Side-chain swaps in a minibinder against a ribbon-helix-helix protein

The target is a ribbon-helix-helix domain-containing protein from Rhodocyclales.

Target sequence: MCEYFVKADPIQYEQRTRTIRIHGVLTSIRLENMVWDILAEMAEEEQCTTNHLVVTFHDEILAHRGEVPNFASFLRVTCMRYLRRKLIAAERALPNAPSPALPASASKIVAMATRP

Starting binder sequence: HPPTPEEIEEIEEIERLQAQLFSDLMEIVGQGGVADEPTMRLLREMIRAIERLIRRLEKYADHNEQARNALMQAKVIRQFLKDELGLLEWLAQ

In silico complex, binder last:
Amino acid sequence: MCEYFVKADPIQYEQRTRTIRIHGVLTSIRLENMVWDILAEMAEEEQCTTNHLVVTFHDEILAHRGEVPNFASFLRVTCMRYLRRKLIAAERALPNAPSPALPASASKIVAMATRP
Amino acid sequence: HPPTPEEIEEIEEIERLQAQLFSDLMEIVGQGGVADEPTMRLLREMIRAIERLIRRLEKYADHNEQARNALMQAKVIRQFLKDELGLLEWLAQ
């Protein structure tokens, strides 16, 4: 996972805006190319288009919460959770799948990164 | 102009640190992202850490392509950290 992200082509970090019609309203959404690619992968699994999937997420949030604040942020978080679930599924499919590591290192890395 | 050995070591250390921050974010996400104060506090600390790495990389990005690419990656990691924190803060309301 982290090696795949770290070794990604730099173009994957660049942002791209797409305009999607959500119930007759043109909505501009700015996301990284990698996030658009993840949304496309999710849509393929659901046998729909990326645009249809995005509209579906919007409607589900609206129905559940009554509002859709910061939709781009929600899409990025959703993509991150999708990737994490795919990584776990792939690890468990391996014959000697390693045990998941807890983030015990996070506080140590934060301290190392903030040293003067 | 060619990078010095010190510059190369600095950029590589930063790359290791930001990759570890991303890995730690993925573990936080994989554990369900509980909207509690310790988790949100940790995310705020990680954001401060990636922002410091960004500032260190900016010293080299004008003349070093590796640093420029690492800077782009660090900004993406920062955005993902902010997105996760924002979601947890929203859920905690």
């Amino acid at each position: 996972m982290c090696e795949y992200f770290v070794k990604a082509d730099p173009i994957q970090y660049e942002q791209r805006t797409r305009t999607i019609r959500i119930h007759g309203v043109l909505t501009s959404i700015r996301l990284e190319n990698m996030v658009w690619d993840i949304l496309a992968e999710m849509a393929e699994e659901e046998q729909c288009t990326t645009n249809h999937l995005v509209v579906t997420f919007h409607d589900e949030i609206l129905a559940h919460r009554g509002e859709v604040p910061n939709f781009a942020s929600f899409l990025r978080v959703t993509c991150m959770r999708y990737l994490r679930r795919k990584l776990i599924a792939a690890e468990r499919a391996l014959p000697n799948a390693p045990s998941p590591a807890l983030p015990a290192s996070a506080s140590k890395i934060v301290a190392m990164a903030t040293r003067p | 102009h060619p990078p010095t050995p010190e510059e190369i070591e600095e950029i590589e250390e930063i790359e290791r640190l930001q990759a570890q921050l991303f890995s730690d974010l993925m573990e936080i996400v994989g554990q369900g992202g509980v909207a509690d104060e310790p988790t949100m506090r940790l995310l705020r600390e990680m954001i401060r850490a990636i922002e410091r790495l960004i500032r260190r990389l900016e010293k080299y990005a004008d003349h070093n392509e590796q640093a420029r690419n690492a800077l782009m990656q660090a900004k993406v990691i920062r955005q993902f950290l902010k997105d996760e924190l924002g979601l947890l803060e929203w859920l905690a309301q």

Every structure and every change in binding described here is a computed prediction, and none is a measurement.

The first variant makes the swap G30D in the binder's first helix, where the glycine only grazes target R84. It ranks worse than the starting design, which remains the current lead. The model cannot place the variant reliably, so no contacts explain the result. An acid near an arginine looks attractive, but proximity alone does not guarantee a salt bridge.

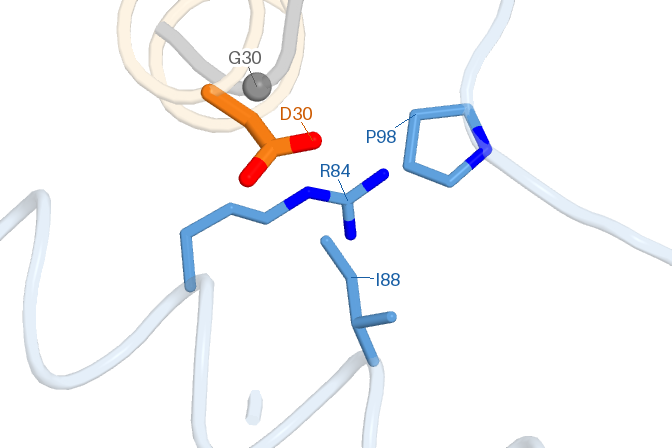
G30D near target R84, I88 and P98, with the old side chain in gray, the new one in orange and target residues in blue. Only one of the repeated predictions is pictured each time, with dashes for its possible hydrogen bonds; some don't hold up in repeat predictions, and the text doesn't count them.

Q31M+Q73R changes a glutamine that brushes target L102 and another, in the third helix, that lies against target F5, V6 and Y13 and hydrogen-bonds to Y13 and the V6 backbone. The calculation disfavors the pair and gives no dependable structure. A long, charged arginine may suit this largely nonpolar patch poorly, though its effect cannot be separated from the methionine's.

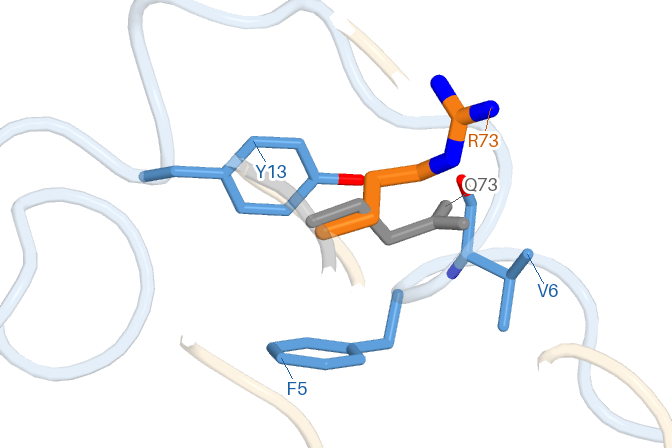
Q73R beside target F5, V6 and Y13.

V76H replaces a third-helix valine that rests against the rings of target F5 and Y13. The swap is expected to reduce affinity. Where the histidine would sit is uncertain, but it is probably too large or too polar for a spot occupied by a compact hydrocarbon.

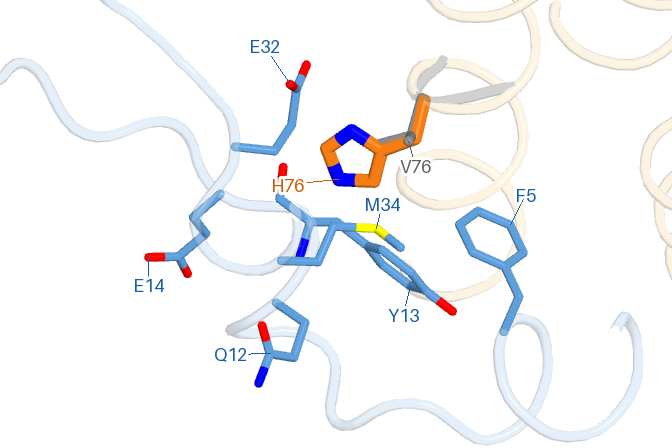
V76H overlaid on the earlier design's pose, among target F5, Y13, E32 and M34.

In N69F+Q79D, both swaps fall in the third helix, where N69 touches target P10 and Q79 lies along target R76. This variant is predicted to bind more weakly, and its placement is unresolved. Phenylalanine may crowd the proline, or aspartate may be too short to preserve the contact with R76 despite its complementary charge.

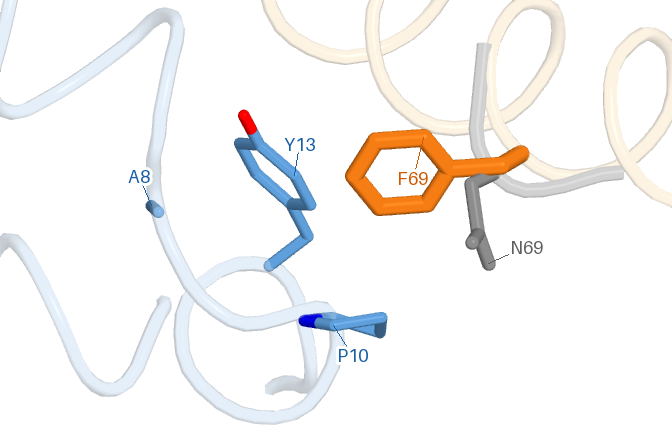
N69F near target A8, P10 and Y13.

E84D shortens the third-helix glutamate that forms a salt bridge with target R81. The ranking is essentially unchanged, and the swap is not kept. The aspartate loses the bridge and only skims target V77, while binder F80 loses contact with target M34. The salt bridge therefore seems to contribute little, as is common for charge pairs that compete with water.

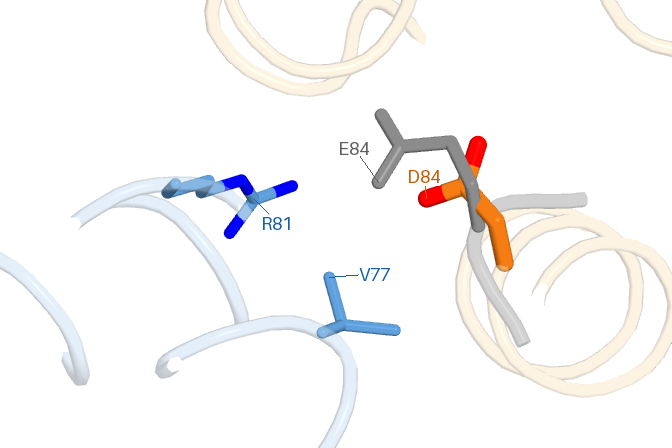
E84D with target V77 and R81.

L42S+I77Y alters a second-helix leucine touching target A106 and a third-helix isoleucine touching target F5. The combination ranks worse, with no trustworthy model of the complex. Tyrosine may be too bulky beside F5, and serine is a poorer helix former than leucine, so either swap could be responsible.

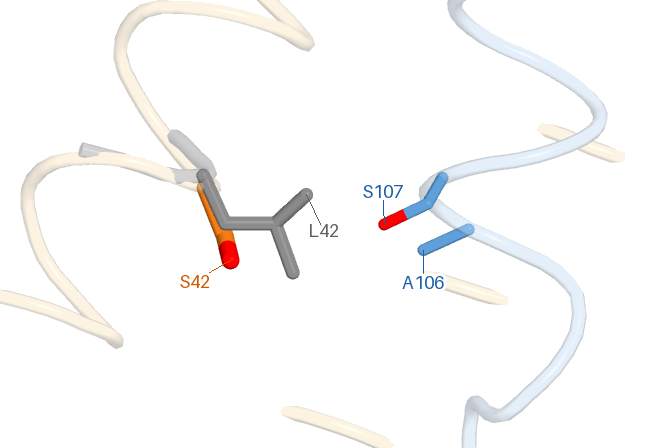
L42S superimposed on the earlier design's pose, near target A106 and S107.

L42Q+Q73L changes the same leucine at target A106, along with the glutamine that hydrogen-bonds within the target's F5, V6 and Y13 patch. The calculation favors this variant, and it becomes the current lead. Binder L73 touches all three patch residues without the hydrogen bonds, while Q42 has no lasting target contact. The binder also shifts: its L17 leaves target M112, and its Q20 and L21 leave target I109. A plausible reading is that the patch prefers nonpolar surface to polar groups that must shed water, although neither swap is tested alone.

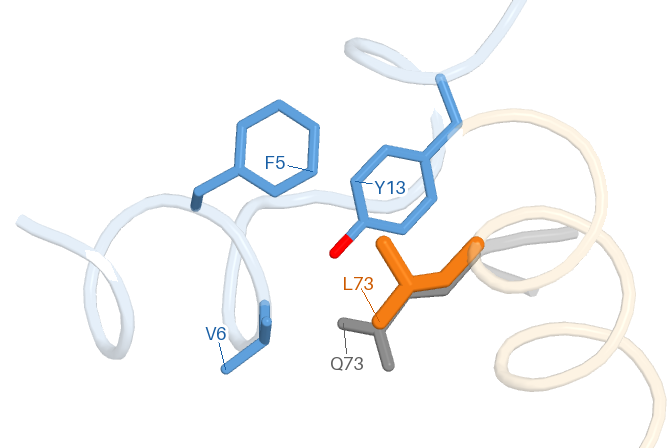
Q73L against target F5, V6 and Y13.

Q79N removes one methylene from the binder glutamine that lies along target R76. It ranks far worse than the current lead, and no reliable binding arrangement emerges. Because the amide is retained, reach is a likely issue, together with asparagine's weaker preference for helices. Both ideas also fit the earlier variant containing Q79D.

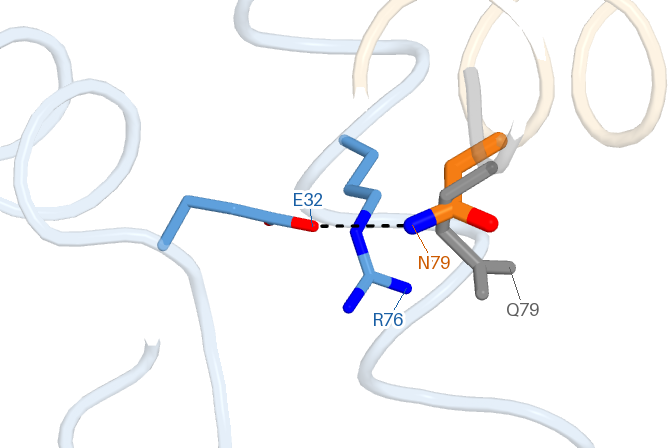
Q79N next to target E32 and R76.

M72Y puts a ring in place of a third-helix methionine that, in the current lead, spans target P10, Y13 and E14. Predicted binding is much weaker. The new contacts cannot be established, but flexible methionine can probably follow this surface in a way that a broad, rigid tyrosine cannot.

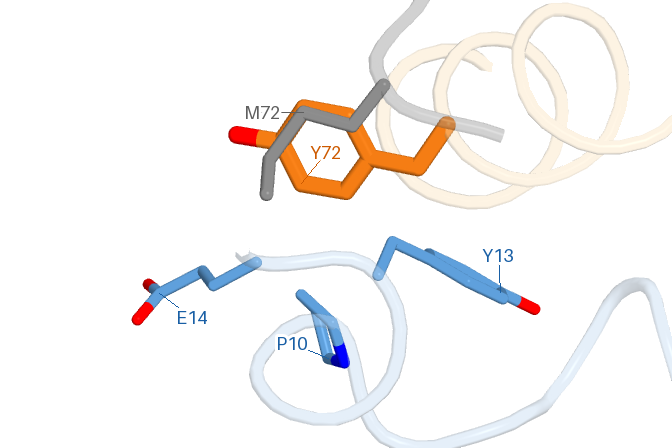
M72Y with target P10, Y13 and E14.

L87Y introduces a ring farther along the third helix, where the leucine touches target V77. The swap is expected to enhance affinity greatly and is carried forward into the current lead. The tyrosine keeps the V77 contact and also reaches target R81. As the only swap, it earns the credit, probably because its ring covers more surface and can lie against the long arginine side chain.

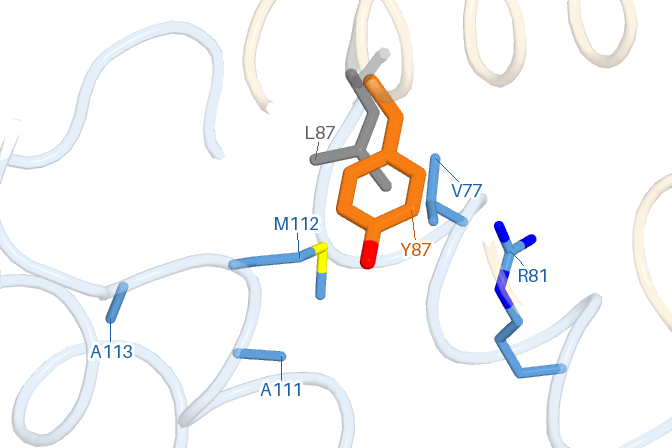
L87Y among target V77, R81 and M112.

F80L+E84Y makes one third-helix side chain smaller and another larger. Binder F80 contacts target F5, M34, V35, R76 and M80, and binder E84 pairs with target R81. The variant is predicted to bind more tightly and takes over as the current lead. Its L80 retains target F5, R76 and M80, while its Y84 covers target V77 and M80. Elsewhere, binder F22 gains target V6, and binder Y87 gains a hydrogen bond to R81. Trading a dispensable salt bridge for nonpolar contact may help, and leucine may make room for the new ring, but the two effects are not separated.

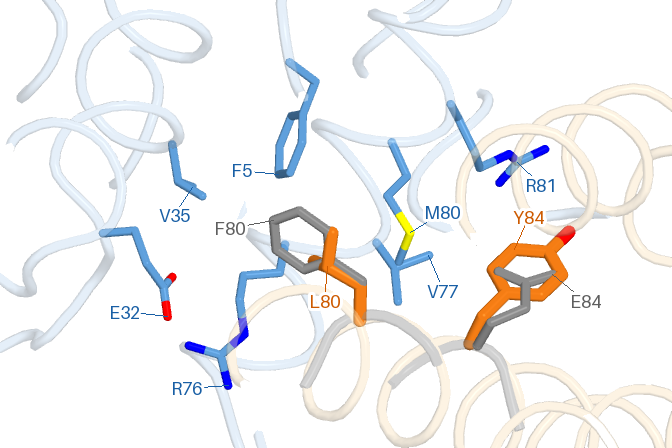
F80L+E84Y facing target F5, V35, R76, V77, M80 and R81.

G30R+D83P replaces the glycine at the edge of target R84 and a third-helix aspartate that hydrogen-bonds to target S73 and forms a salt bridge with target R76. The pair is strongly disfavored by the calculation, which finds no convincing complex. Proline is the likelier cause, since it cannot make those polar bonds and tends to break helices. The added arginine could also repel R84.

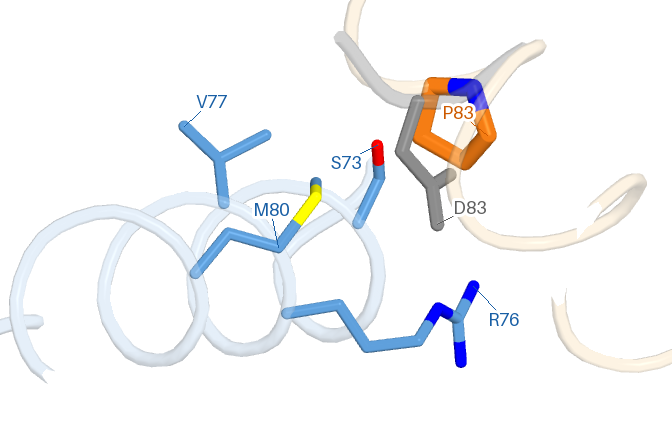
D83P laid onto the earlier design's pose, beside target S73, R76, V77 and M80.

M26Y+Y87I involves the first and third helices. Binder M26 touches target C2 and M80 and hydrogen-bonds through its backbone to target R84, while binder Y87 touches target V77 and hydrogen-bonds to target R81 and the R115 backbone. A large loss of affinity is expected. The variant's geometry is uncertain, but isoleucine has neither tyrosine's reach nor its hydroxyl, and a ring at binder position 26 may add crowding.

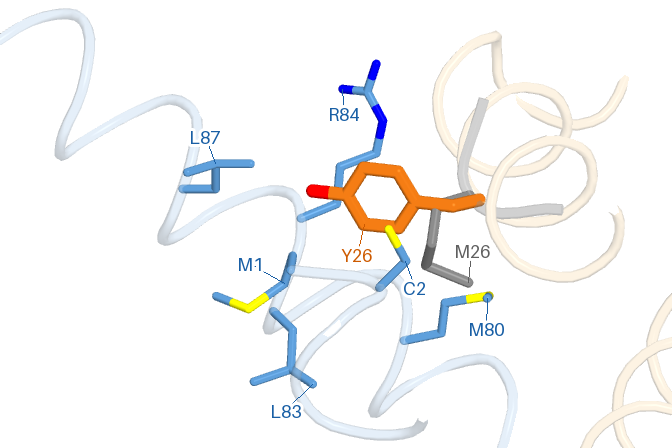
M26Y near target C2, M80, L83 and R84.

F22W+V76D changes a first-helix phenylalanine lying against target C2, F5 and V6, and the valine that now meets target F5, Y13 and E32. This variant ranks far worse and cannot be positioned with confidence. Aspartate would put a charge against aromatic rings and near another acid, which fits the earlier result for polar histidine there. Tryptophan may also be oversized.

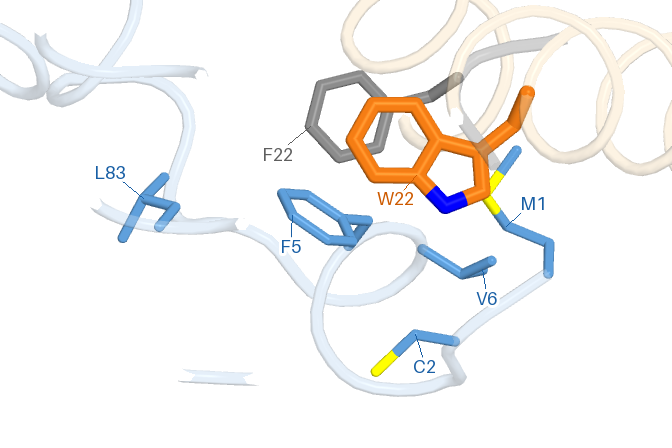
F22W beside target C2, F5 and V6.

V29A+W90Y trims two binder side chains: V29 in the first helix, which meets target M80, R81 and R84, and W90 near the end of the third, which leans on target R65. Binding is predicted to be much weaker. With no reliable structure the cause is open, although each swap removes nonpolar surface from an existing contact.

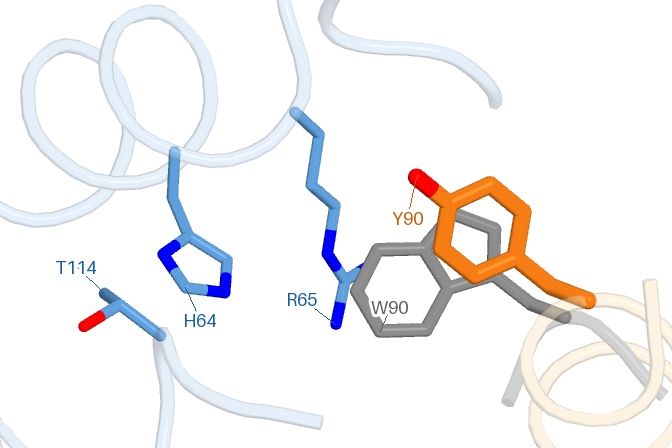
W90Y with target H64, R65 and T114.

L80E places an acid where the binder's leucine sits among target F5, R76 and M80. The calculation heavily disfavors it and leaves the binding mode unresolved. Phenylalanine and leucine are both accommodated here, so the site appears to need a hydrophobic group. Any attraction to R76 probably fails to repay the cost of burying a charge.

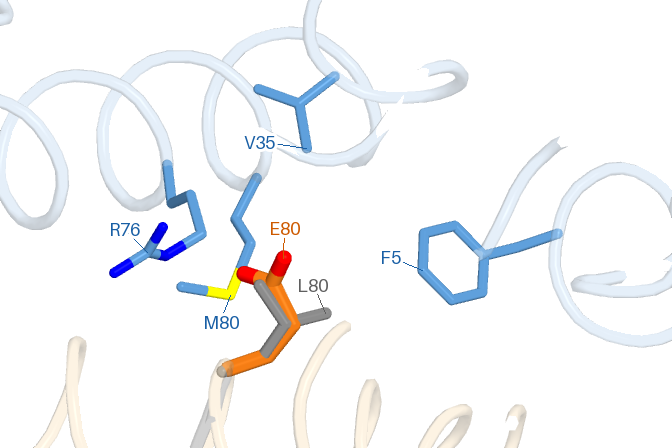
L80E overlaid on the earlier design's pose, among target F5, V35, R76 and M80.

Y84F+L91W removes the hydroxyl from the binder tyrosine covering target V77 and M80, and enlarges the third-helix leucine touching target P116. The result ranks worse. Binder F84 keeps the tyrosine's partners, whereas W91 meets target R65 instead of P116. Binder W90 gains target P69, and binder V76 loses target E32. The rearrangement at the helix end may be the cost, but a role for the missing hydroxyl cannot be excluded.

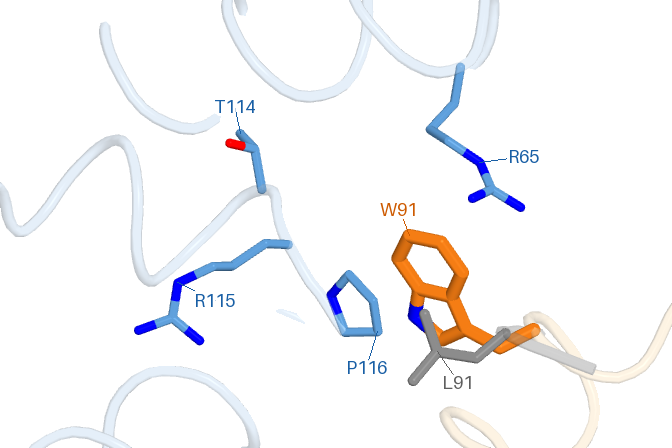
L91W near target R65, T114, R115 and P116.

F22Y+L25V alters the first helix, where F22 meets target C2, F5 and V6 and L25 meets target M80. These swaps are expected to reduce affinity sharply, and the model offers no firm contacts for them. The hydroxyl may lack a partner in nonpolar surroundings, while the shorter, branched valine may fall short of M80 or weaken the helix.

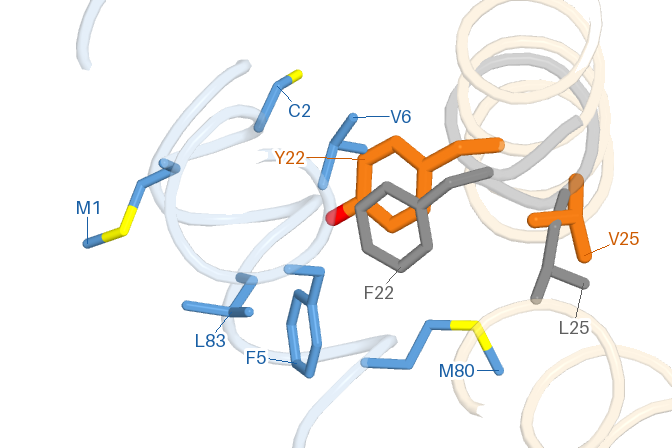
F22Y+L25V facing target C2, F5, V6 and M80.

F22N+E27G replaces the same phenylalanine at target C2, F5 and V6, together with a first-helix glutamate that forms a salt bridge with target R84. It ranks far worse than the current lead. Binder N22 only grazes C2 and F5, and G27 makes no stable contact. Binder A19, N69 and M72 also lose target V6, P10 and E14, respectively. Removing the ring and the salt bridge while adding a flexible glycine seems to loosen both contacting helices.

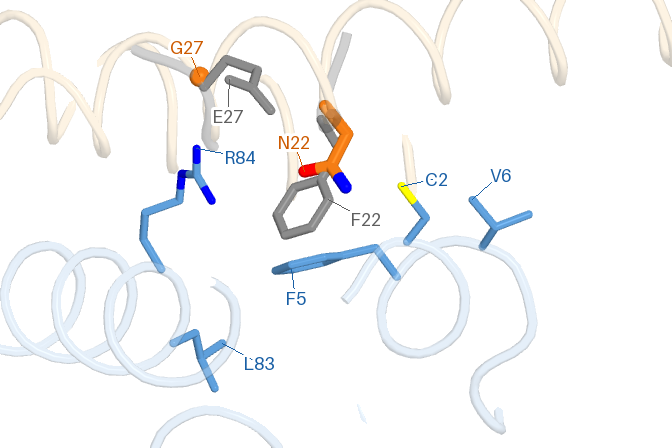
F22N+E27G with target C2, F5, V6 and R84.

The best design overall carries L42Q+Q73L+F80L+E84Y+L87Y. It ranks far better than the starting design, and its interface is predicted with confidence.

Final binder sequence: HPPTPEEIEEIEEIERLQAQLFSDLMEIVGQGGVADEPTMRQLREMIRAIERLIRRLEKYADHNEQARNALMLAKVIRQLLKDYLGYLEWLAQ

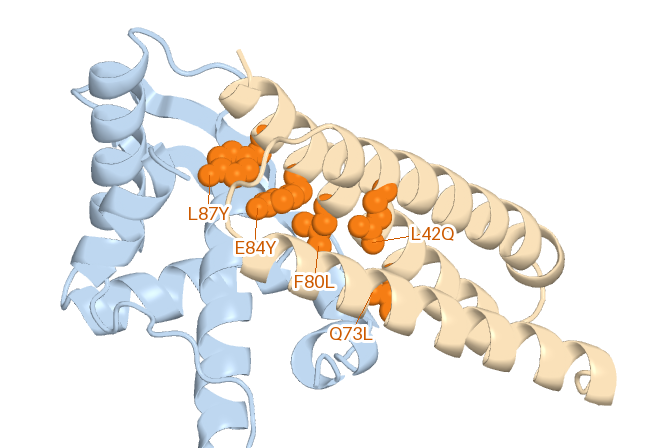
The whole final complex, with the target in pale blue, the binder in pale orange and side chains that differ from the start as orange spheres.

The predictions favor a binder whose first and third helices present a closely fitted, mostly nonpolar face. Around target F5, V6 and Y13, that means phenylalanine at binder position 22, flexible methionine at 72, leucine at 73 and compact valine at 76, with a hydrophobic residue at 80 spanning target F5 and M80. Around target V77, M80 and R81, they favor tyrosines at binder positions 84 and 87, supported by binder L25, M26 and V29. Y87 has the clearest individual support, since the other retained swaps arrive in pairs.

Around this core, the favored design keeps binder Q79 and D83 at target R76, binder E27 at target R84, and binder W90 and L91 at target R65 and P116. Of these, only Q79 is tested alone, and its length appears to matter. The predictions argue against polar or charged residues at binder positions 76 and 80, a bulky ring at 72 and a shorter side chain at 79. Paired swaps add more tentative warnings against replacing binder F22, trimming the nonpolar contacts, and putting proline or glycine into the contacting helices. An added acid is not favored merely because a target arginine lies nearby.